The starting design is a nanobody of 118 residues, modelled against a bacterial DUF302 domain-containing protein. Every structure and outcome described here comes from a structure prediction model, and none rests on a binding experiment.

Target sequence: MLAGLFHWYSPYDVAQTARQLEDALKVQGFTIFTHFDHSRAAQEVGYQMLPTVVLVFGNPKGGTPLMLAAPTLAIDLPSKILIRQDKNLTVEVFFNTMAYLKERHHLINMDKEVIDFDQKVREIIRSSLRPHHRCV

Starting nanobody: QVQLVESGGGLVQPGGSLRLSCVDSRSITNIFRMNWYRQAPGKERELVAALWSGGRTIYADSVKGRFTISRDNAKNTVYLQMRDLKPEDTAVYYCNLLLYDSPDNNPWGQGTQVTVSS

Here is the predicted structure of the unmutated complex.
Amino acid sequence: MLAGLFHWYSPYDVAQTARQLEDALKVQGFTIFTHFDHSRAAQEVGYQMLPTVVLVFGNPKGGTPLMLAAPTLAIDLPSKILIRQDKNLTVEVFFNTMAYLKERHHLINMDKEVIDFDQKVREIIRSSLRPHHRCV
Amino acid sequence: QVQLVESGGGLVQPGGSLRLSCVDSRSITNIFRMNWYRQAPGKERELVAALWSGGRTIYADSVKGRFTISRDNAKNTVYLQMRDLKPEDTAVYYCNLLLYDSPDNNPWGQGTQVTVSS
């Protein structure tokens, strides 16, 4: 278990997982600032890396009060989701939680805001990664 | 507490067959993937076979065509049918489940020894 990361499996490949999460985040009012393709970057310098993408997303309305309360938090924002494939064809999704960042940067208050944010992102990810097999 | 119990290991001659069983005592319903791993002395644990909840399977190249992973949902049991066993298949075999909602709590069995020797 890695501290500060929520973790899911995706039944989709990395590219499709990324598209579905971006769309779901946008529907819920988040901005997708960028994504970084680590496996493409590795290939450009002569290494092979299994598919690995980081999504960078956020909302200034939520993030700005946190940074005003703990200015060093700006080094770790906007929020990030990692999507990667392992050698056994497992596609994994990790979310770098605000709760962990709150502890790292000694943010004293705003417990409710941090819990609510992490739970909102957790539900978006969970819902995006569950196929609709229940209808069968 | 999720508990996985493997059975069916033992000593077998080259060319023989064994069927490993892994019983899930808690009847877990949030399974993403079911796995069999093996670990030979001095080697890293390796994935042998996997079965996704949707029915997809994969096998290590070294066992492809000889081993079959399956599940009996009514008995909450995962099987590994091993045929045409070879000395290099000698290892402790572990079952493992990947769970949708609790990936950090993926259960492992304690393992069952398979020894292929004349």

Residues are numbered sequentially along each chain, without an antibody numbering scheme. The nanobody sits over the target's N-terminal strand, around Y9, and a nearby stretch running from N88 to T90. In CDR1, F32 lies against target Y9, S10 and P11, while R33 hydrogen bonds to T90 and the backbone of N88. Framework residue L47 also meets N88, and W52 and I58 of CDR2 rest against L89.

From CDR3, L98 touches target Y9, N106 hydrogen bonds to it, P103 lies across H7 and Y9, and D104 reaches M1. Binder Y100 leans on target R130, which also forms a salt bridge with binder D101. Each variant makes one change to the reference, meaning the best design so far, which at first is this one.

## Variant 1: Y100→K

Y100 in CDR3 rests against target R130, and here it becomes lysine. The variant performs on a par with the reference in silico, so tyrosine stays.

K100 finds no steady partner, and the neighboring D101 loses its salt bridge with R130. A positive side chain is a poor companion for arginine, which may explain the separation. That it costs so little suggests the R130 contacts contribute little to predicted binding.

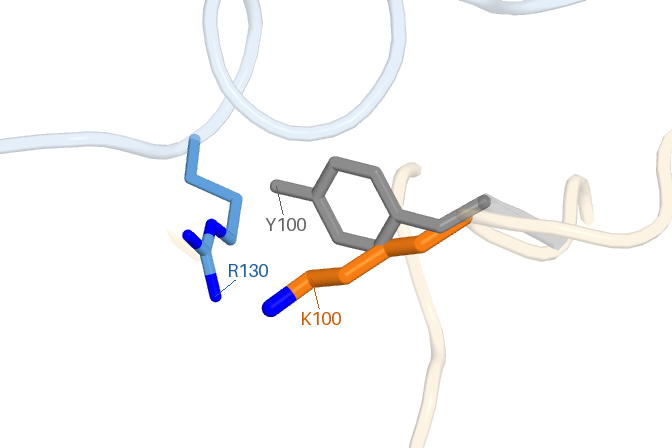
Y100→K beside target R130, with the old side chain in gray, the new one in orange and target residues in blue. The close-ups each come from a single predicted structure, whose polar contacts are dashed; a bond that most other predictions lack is treated as absent in the text.

## Variant 2: I58→Y

This change puts an aromatic ring in place of CDR2's I58, which touches target L89. In silico, there is little to choose between variant and reference, and the change is set aside.

Y58 meets L89 just as isoleucine does. Both can offer a nonpolar surface to a leucine, and the added bulk and hydroxyl apparently bring nothing further.

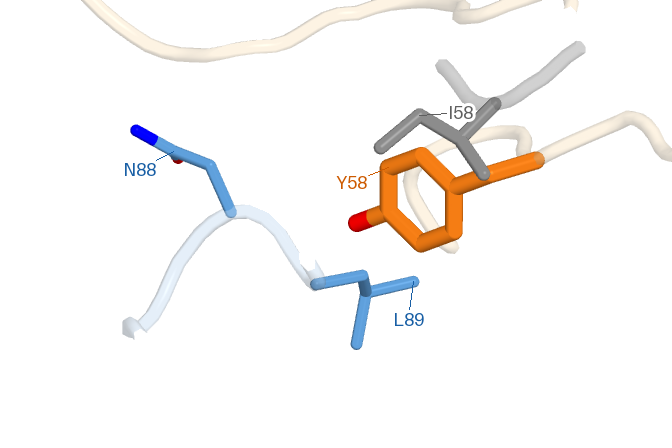
I58→Y with target N88 and L89.

## Variant 3: F32→L

The ring of F32, in CDR1, spans target Y9, S10 and P11. With leucine in its place, the variant underperforms the reference in silico by a wide margin, and F32 is retained.

The model can no longer place the nanobody with confidence, so there are no new contacts to interpret. Leucine is still hydrophobic, but it is smaller and lacks a flat face. Aromatic rings pair well with tyrosine and proline, and this patch probably needs that shape.

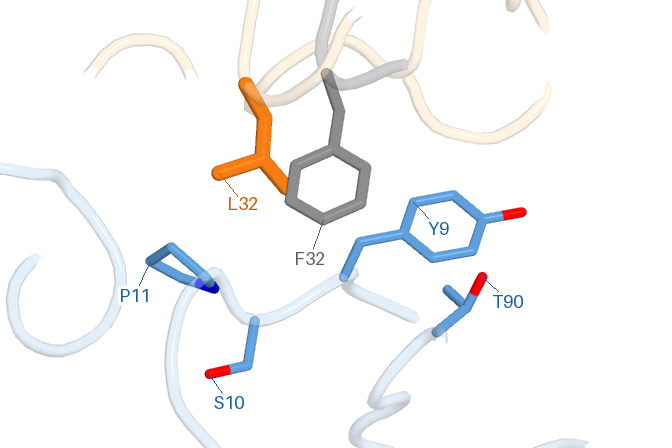
F32→L with target Y9, S10, P11 and T90.

## Variant 4: L99→Q

L99 in CDR3 only grazes target Y9. Exchanging it for the polar glutamine leaves the variant level with the reference in silico, and the reference is unchanged.

Q99 is just as marginal a neighbor of Y9. With so little of the side chain meeting the target, its polarity seems to matter little.

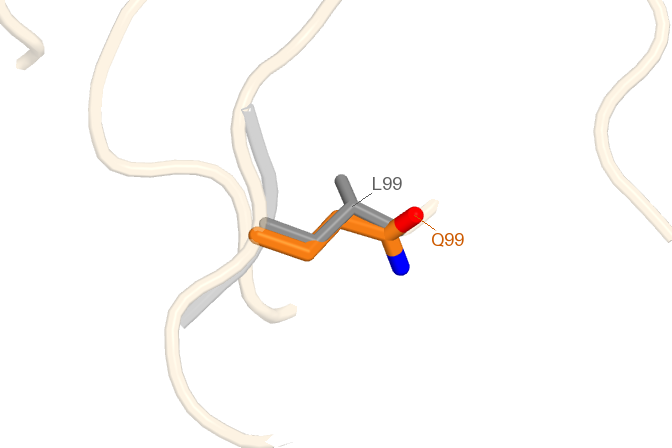
L99→Q, with the old binder laid onto the new pose and no target residue near enough to draw.

## Variant 5: I58→E

Here I58, against target L89, gives way to a negatively charged glutamate. The variant outperforms the reference in silico and takes its place.

E58 still touches L89, presumably through the carbon portion of its side chain. The new contacts arise elsewhere, in the framework: Y37 settles against target N88, and E44 forms a salt bridge with target K87. The benefit may come from a subtle reseating that brings the framework closer to this loop, although the contacts do not show how E58 would cause it.

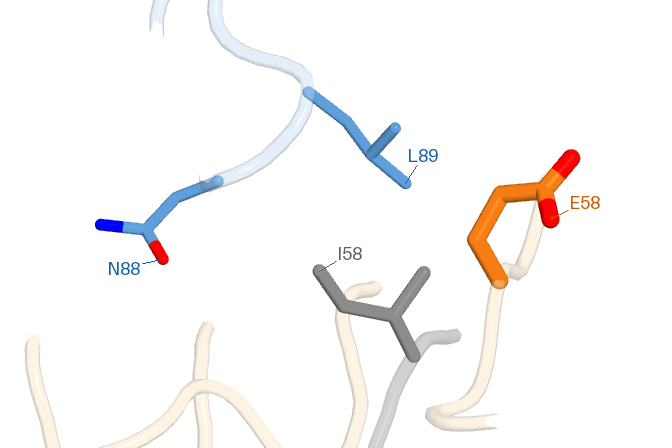
I58→E with target N88 and L89.

## Variant 6: P103→T

In the reference, which now carries E58, P103 of CDR3 lies against target H7 and Y9, and its backbone hydrogen bonds to Y9. Threonine here underperforms heavily in silico, so proline remains.

No reliable binding arrangement emerges. Proline restricts the backbone as well as offering a compact nonpolar ring. Threonine probably loosens the loop, jeopardizing the side-chain fit and the hydrogen bond together.

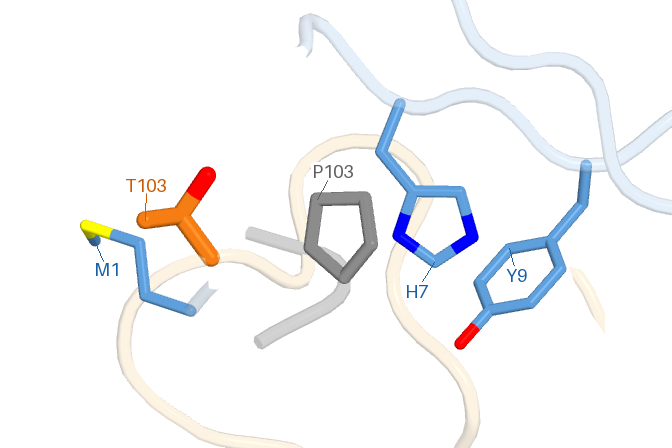
P103→T with target M1, H7 and Y9, the variant laid onto the earlier design's pose.

## Variant 7: L98→V

L98 in CDR3 presses against target Y9, and valine shortens it by one carbon. The result severely underperforms the reference in silico and is dropped.

The predicted placement becomes uncertain. Valine branches close to the backbone and may simply fail to reach the tyrosine. A substitution that looks conservative in a sequence can be disruptive in a close-fitting interface.

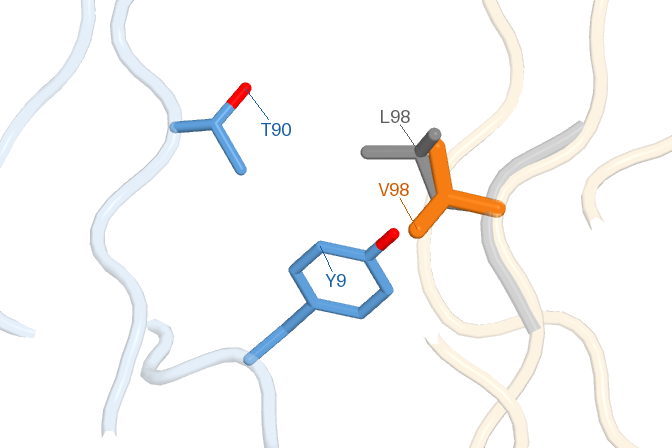
L98→V with target Y9 and T90, the variant laid onto the earlier design's pose.

## Variant 8: F32→L

Leucine again replaces F32, the ring over target Y9, S10 and P11, this time with E58 present. In silico, the variant greatly underperforms the reference, which keeps its phenylalanine.

Once more the model finds no convincing way to dock the nanobody. The framework contacts gained at K87 and N88 evidently cannot make up for the missing ring.

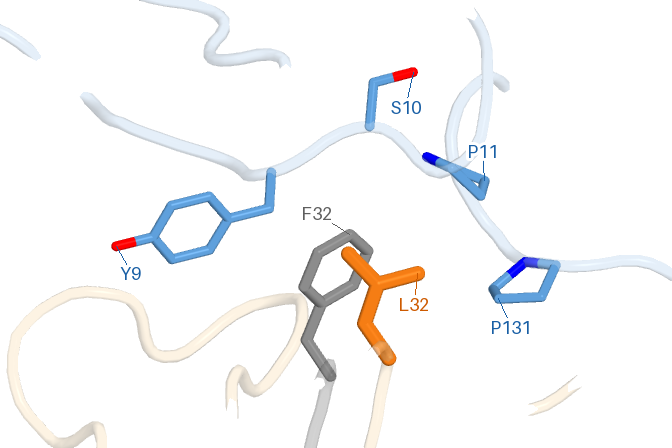
F32→L with target Y9, S10, P11 and P131.

## Variant 9: E58→W

E58, which touches target L89, becomes tryptophan, the largest aromatic residue. This variant underperforms the reference in silico, and glutamate is kept.

W58 also lies against L89. Isoleucine, tyrosine, glutamate and tryptophan all make that contact, so it cannot by itself explain their differences. Extra hydrophobic surface seems to earn nothing here, and glutamate's charge or polarity may be what sets it apart.

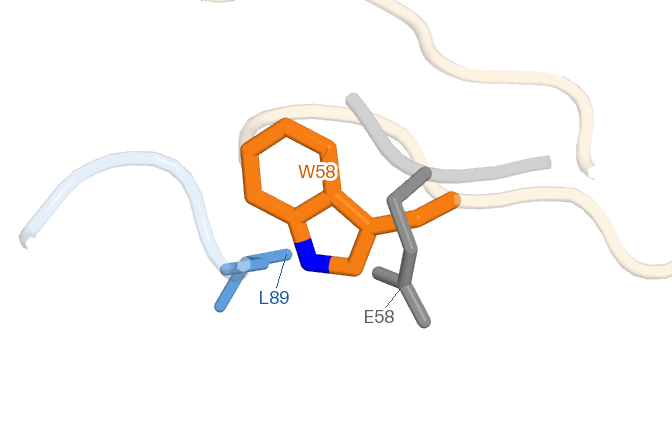
E58→W with target L89.

## Variant 10: L98→Y

This time L98, against target Y9, is enlarged to tyrosine. The variant underperforms in silico, falling far behind the reference, and is not carried forward.

The model gives no trustworthy arrangement for the complex. A rigid ring with a hydroxyl may crowd the space beside Y9. Since the smaller valine also fares badly, the likely requirement is a close match to leucine's size and shape.

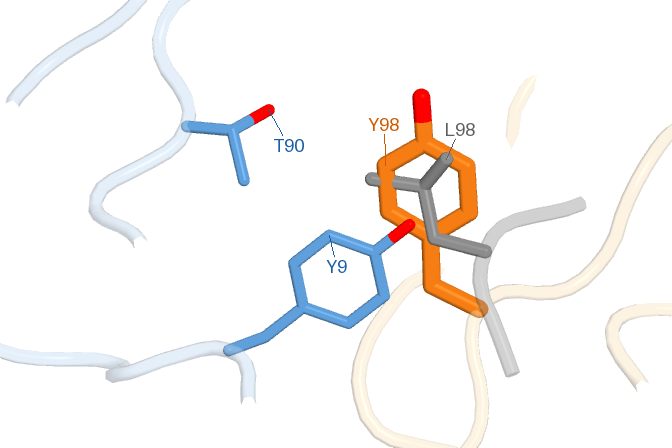
L98→Y with target Y9 and T90.

## Variant 11: Y100→Q

Y100, the CDR3 residue leaning on target R130, now becomes glutamine. In silico this outperforms the reference, and the design with both E58 and Q100 becomes the new one.

Q100 has different partners: it lies against target W8 and Y9 and hydrogen bonds to the backbone of Y9. A neutral amide can both donate and accept hydrogen bonds, which suits the exposed backbone of a strand. Lysine made no such contact in the starting design, so the gain probably comes from this specific fit more than from removing tyrosine.

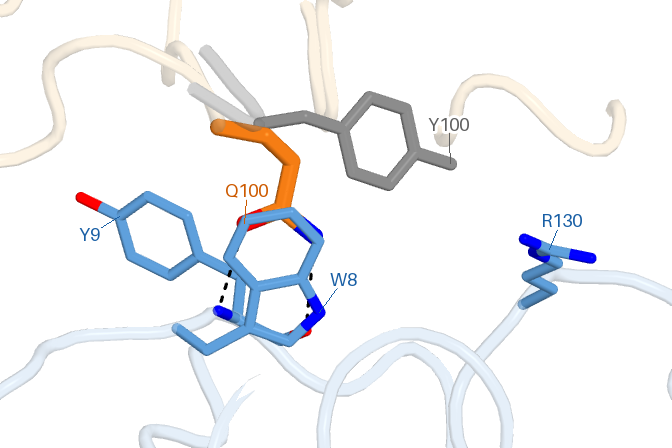
Y100→Q with target W8, Y9 and R130.

## Variant 12: R33→G

R33 in CDR1 hydrogen bonds to target T90 and the backbone of N88, and glycine removes its side chain entirely. The variant underperforms the reference in silico by a long way, so arginine stays.

The nanobody no longer has a well-defined predicted position. Losing the long hydrogen-bond donor probably releases an anchor on this side of the site. Glycine also makes the backbone more flexible, and this variant cannot separate the two effects.

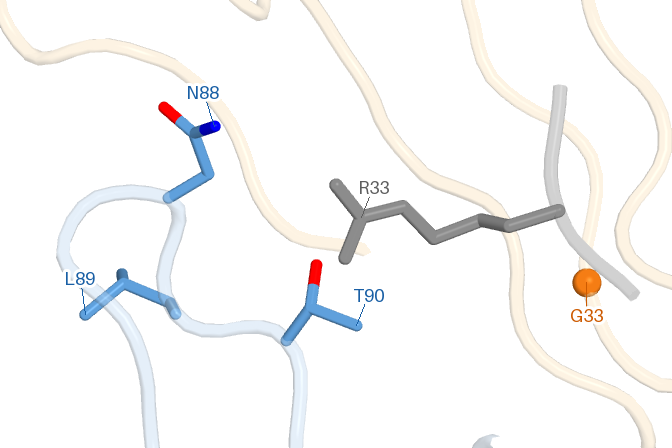
R33→G with target N88, L89 and T90.

## Variant 13: F32→L

With E58 and Q100 both in place, F32 is exchanged for leucine at its seat over target Y9, S10 and P11. The change underperforms sharply in silico and is discarded.

Docking is again uncertain. The same result in three backgrounds suggests that the ring is basic to this binding mode, even when Q100 offers another hold on Y9.

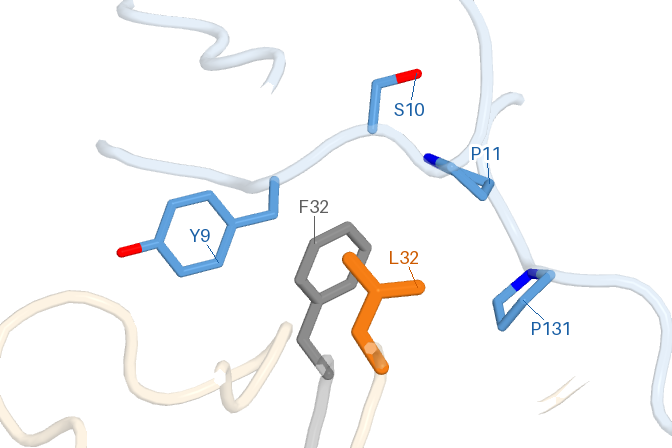
F32→L shown with target Y9, S10, P11 and P131.

## Variant 14: L99→V

L99, in only glancing contact with target Y9, is trimmed to valine. The variant outperforms the reference in silico, and V99 is carried forward alongside E58 and Q100.

Valine itself hardly meets Y9 either. Nearby, however, binder D101 gains contact with target W8, while P103 comes away from Y9. Valine favors an extended backbone and may adjust how CDR3 lies along the strand. An indirect effect of that kind would fit the earlier indifference to glutamine, which lacks branching next to the backbone.

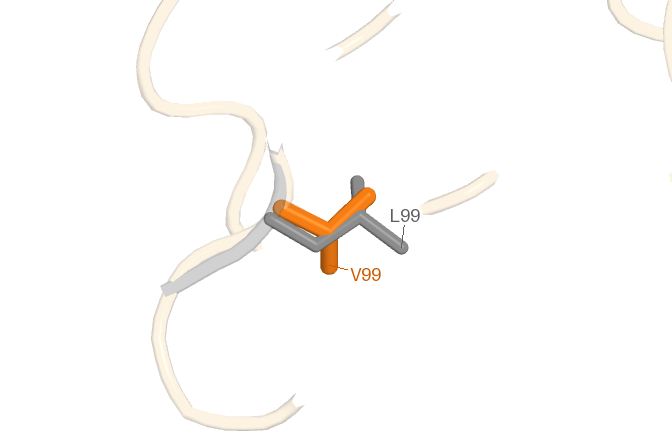
L99→V, with no target residue near enough to draw.

## Variant 15: D104→L

D104 in CDR3 touches target M1, and leucine replaces its charge with a hydrophobic side chain. In silico, the variant underperforms the reference by a large margin and is not adopted.

The nanobody shifts, with L104 now against target L2, H7 and F94. Binder D101 and S102 form backbone-to-backbone hydrogen bonds with H7, and D101 makes a salt bridge with target R122. Meanwhile, R33 loses its hydrogen bond to N88, Y37 leaves N88, and the salt bridge between E44 and K87 breaks. Leucine appears to draw CDR3 toward another hydrophobic patch at the expense of more valuable contacts.

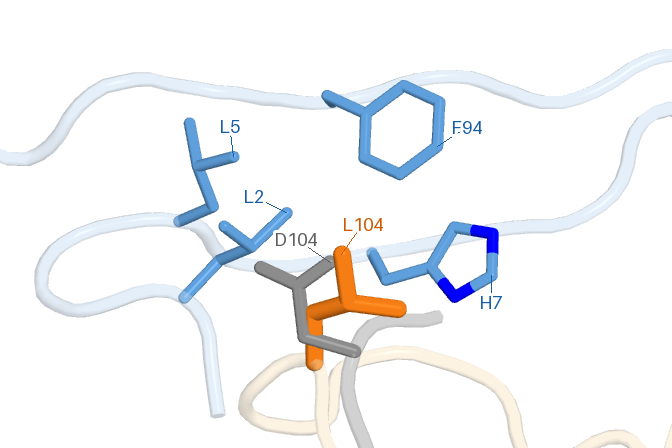
D104→L with target L2, L5, H7 and F94, the old binder laid onto the new pose.

## The resulting design

The best design is variant 14, which combines I58→E, Y100→Q and L99→V. It far outperforms the starting nanobody in silico, though its interface is predicted with only moderate confidence.

Final nanobody: QVQLVESGGGLVQPGGSLRLSCVDSRSITNIFRMNWYRQAPGKERELVAALWSGGRTEYADSVKGRFTISRDNAKNTVYLQMRDLKPEDTAVYYCNLLVQDSPDNNPWGQGTQVTVSS

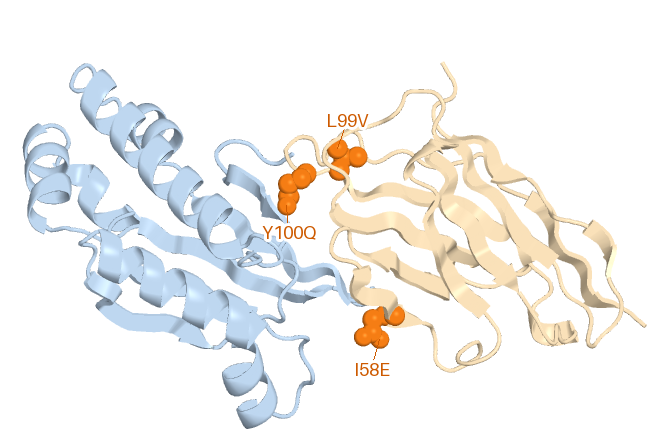
The whole final complex, with the target in pale blue, the binder in pale orange and the side chains that differ from the start as orange spheres.

## What this target wants

The predictions favor a binder that fits closely around target Y9. That means an aromatic ring at binder position 32, leucine at 98 and glutamine at 100 to reach W8 and the strand's backbone. Proline at 103, which ends up against M1 and H7, and valine at 99 probably help shape CDR3. N106 also hydrogen bonds to Y9, but it is never varied. Contact with R130 appears dispensable.

Along target K87 to T90, the predictions favor arginine at 33 as a hydrogen-bond donor and glutamate at 58 beside L89. Binder Y37, E44, L47 and W52 complete this side of the interface, though none is tested individually.

The changes the predictions disfavor are replacing the ring at 32 with leucine, shrinking or enlarging L98, giving up P103 or R33, and trading E58 for a bulky aromatic. They also favor keeping aspartate at 104, where leucine gains hydrophobic contacts but loosens the modelled hold on K87 and N88.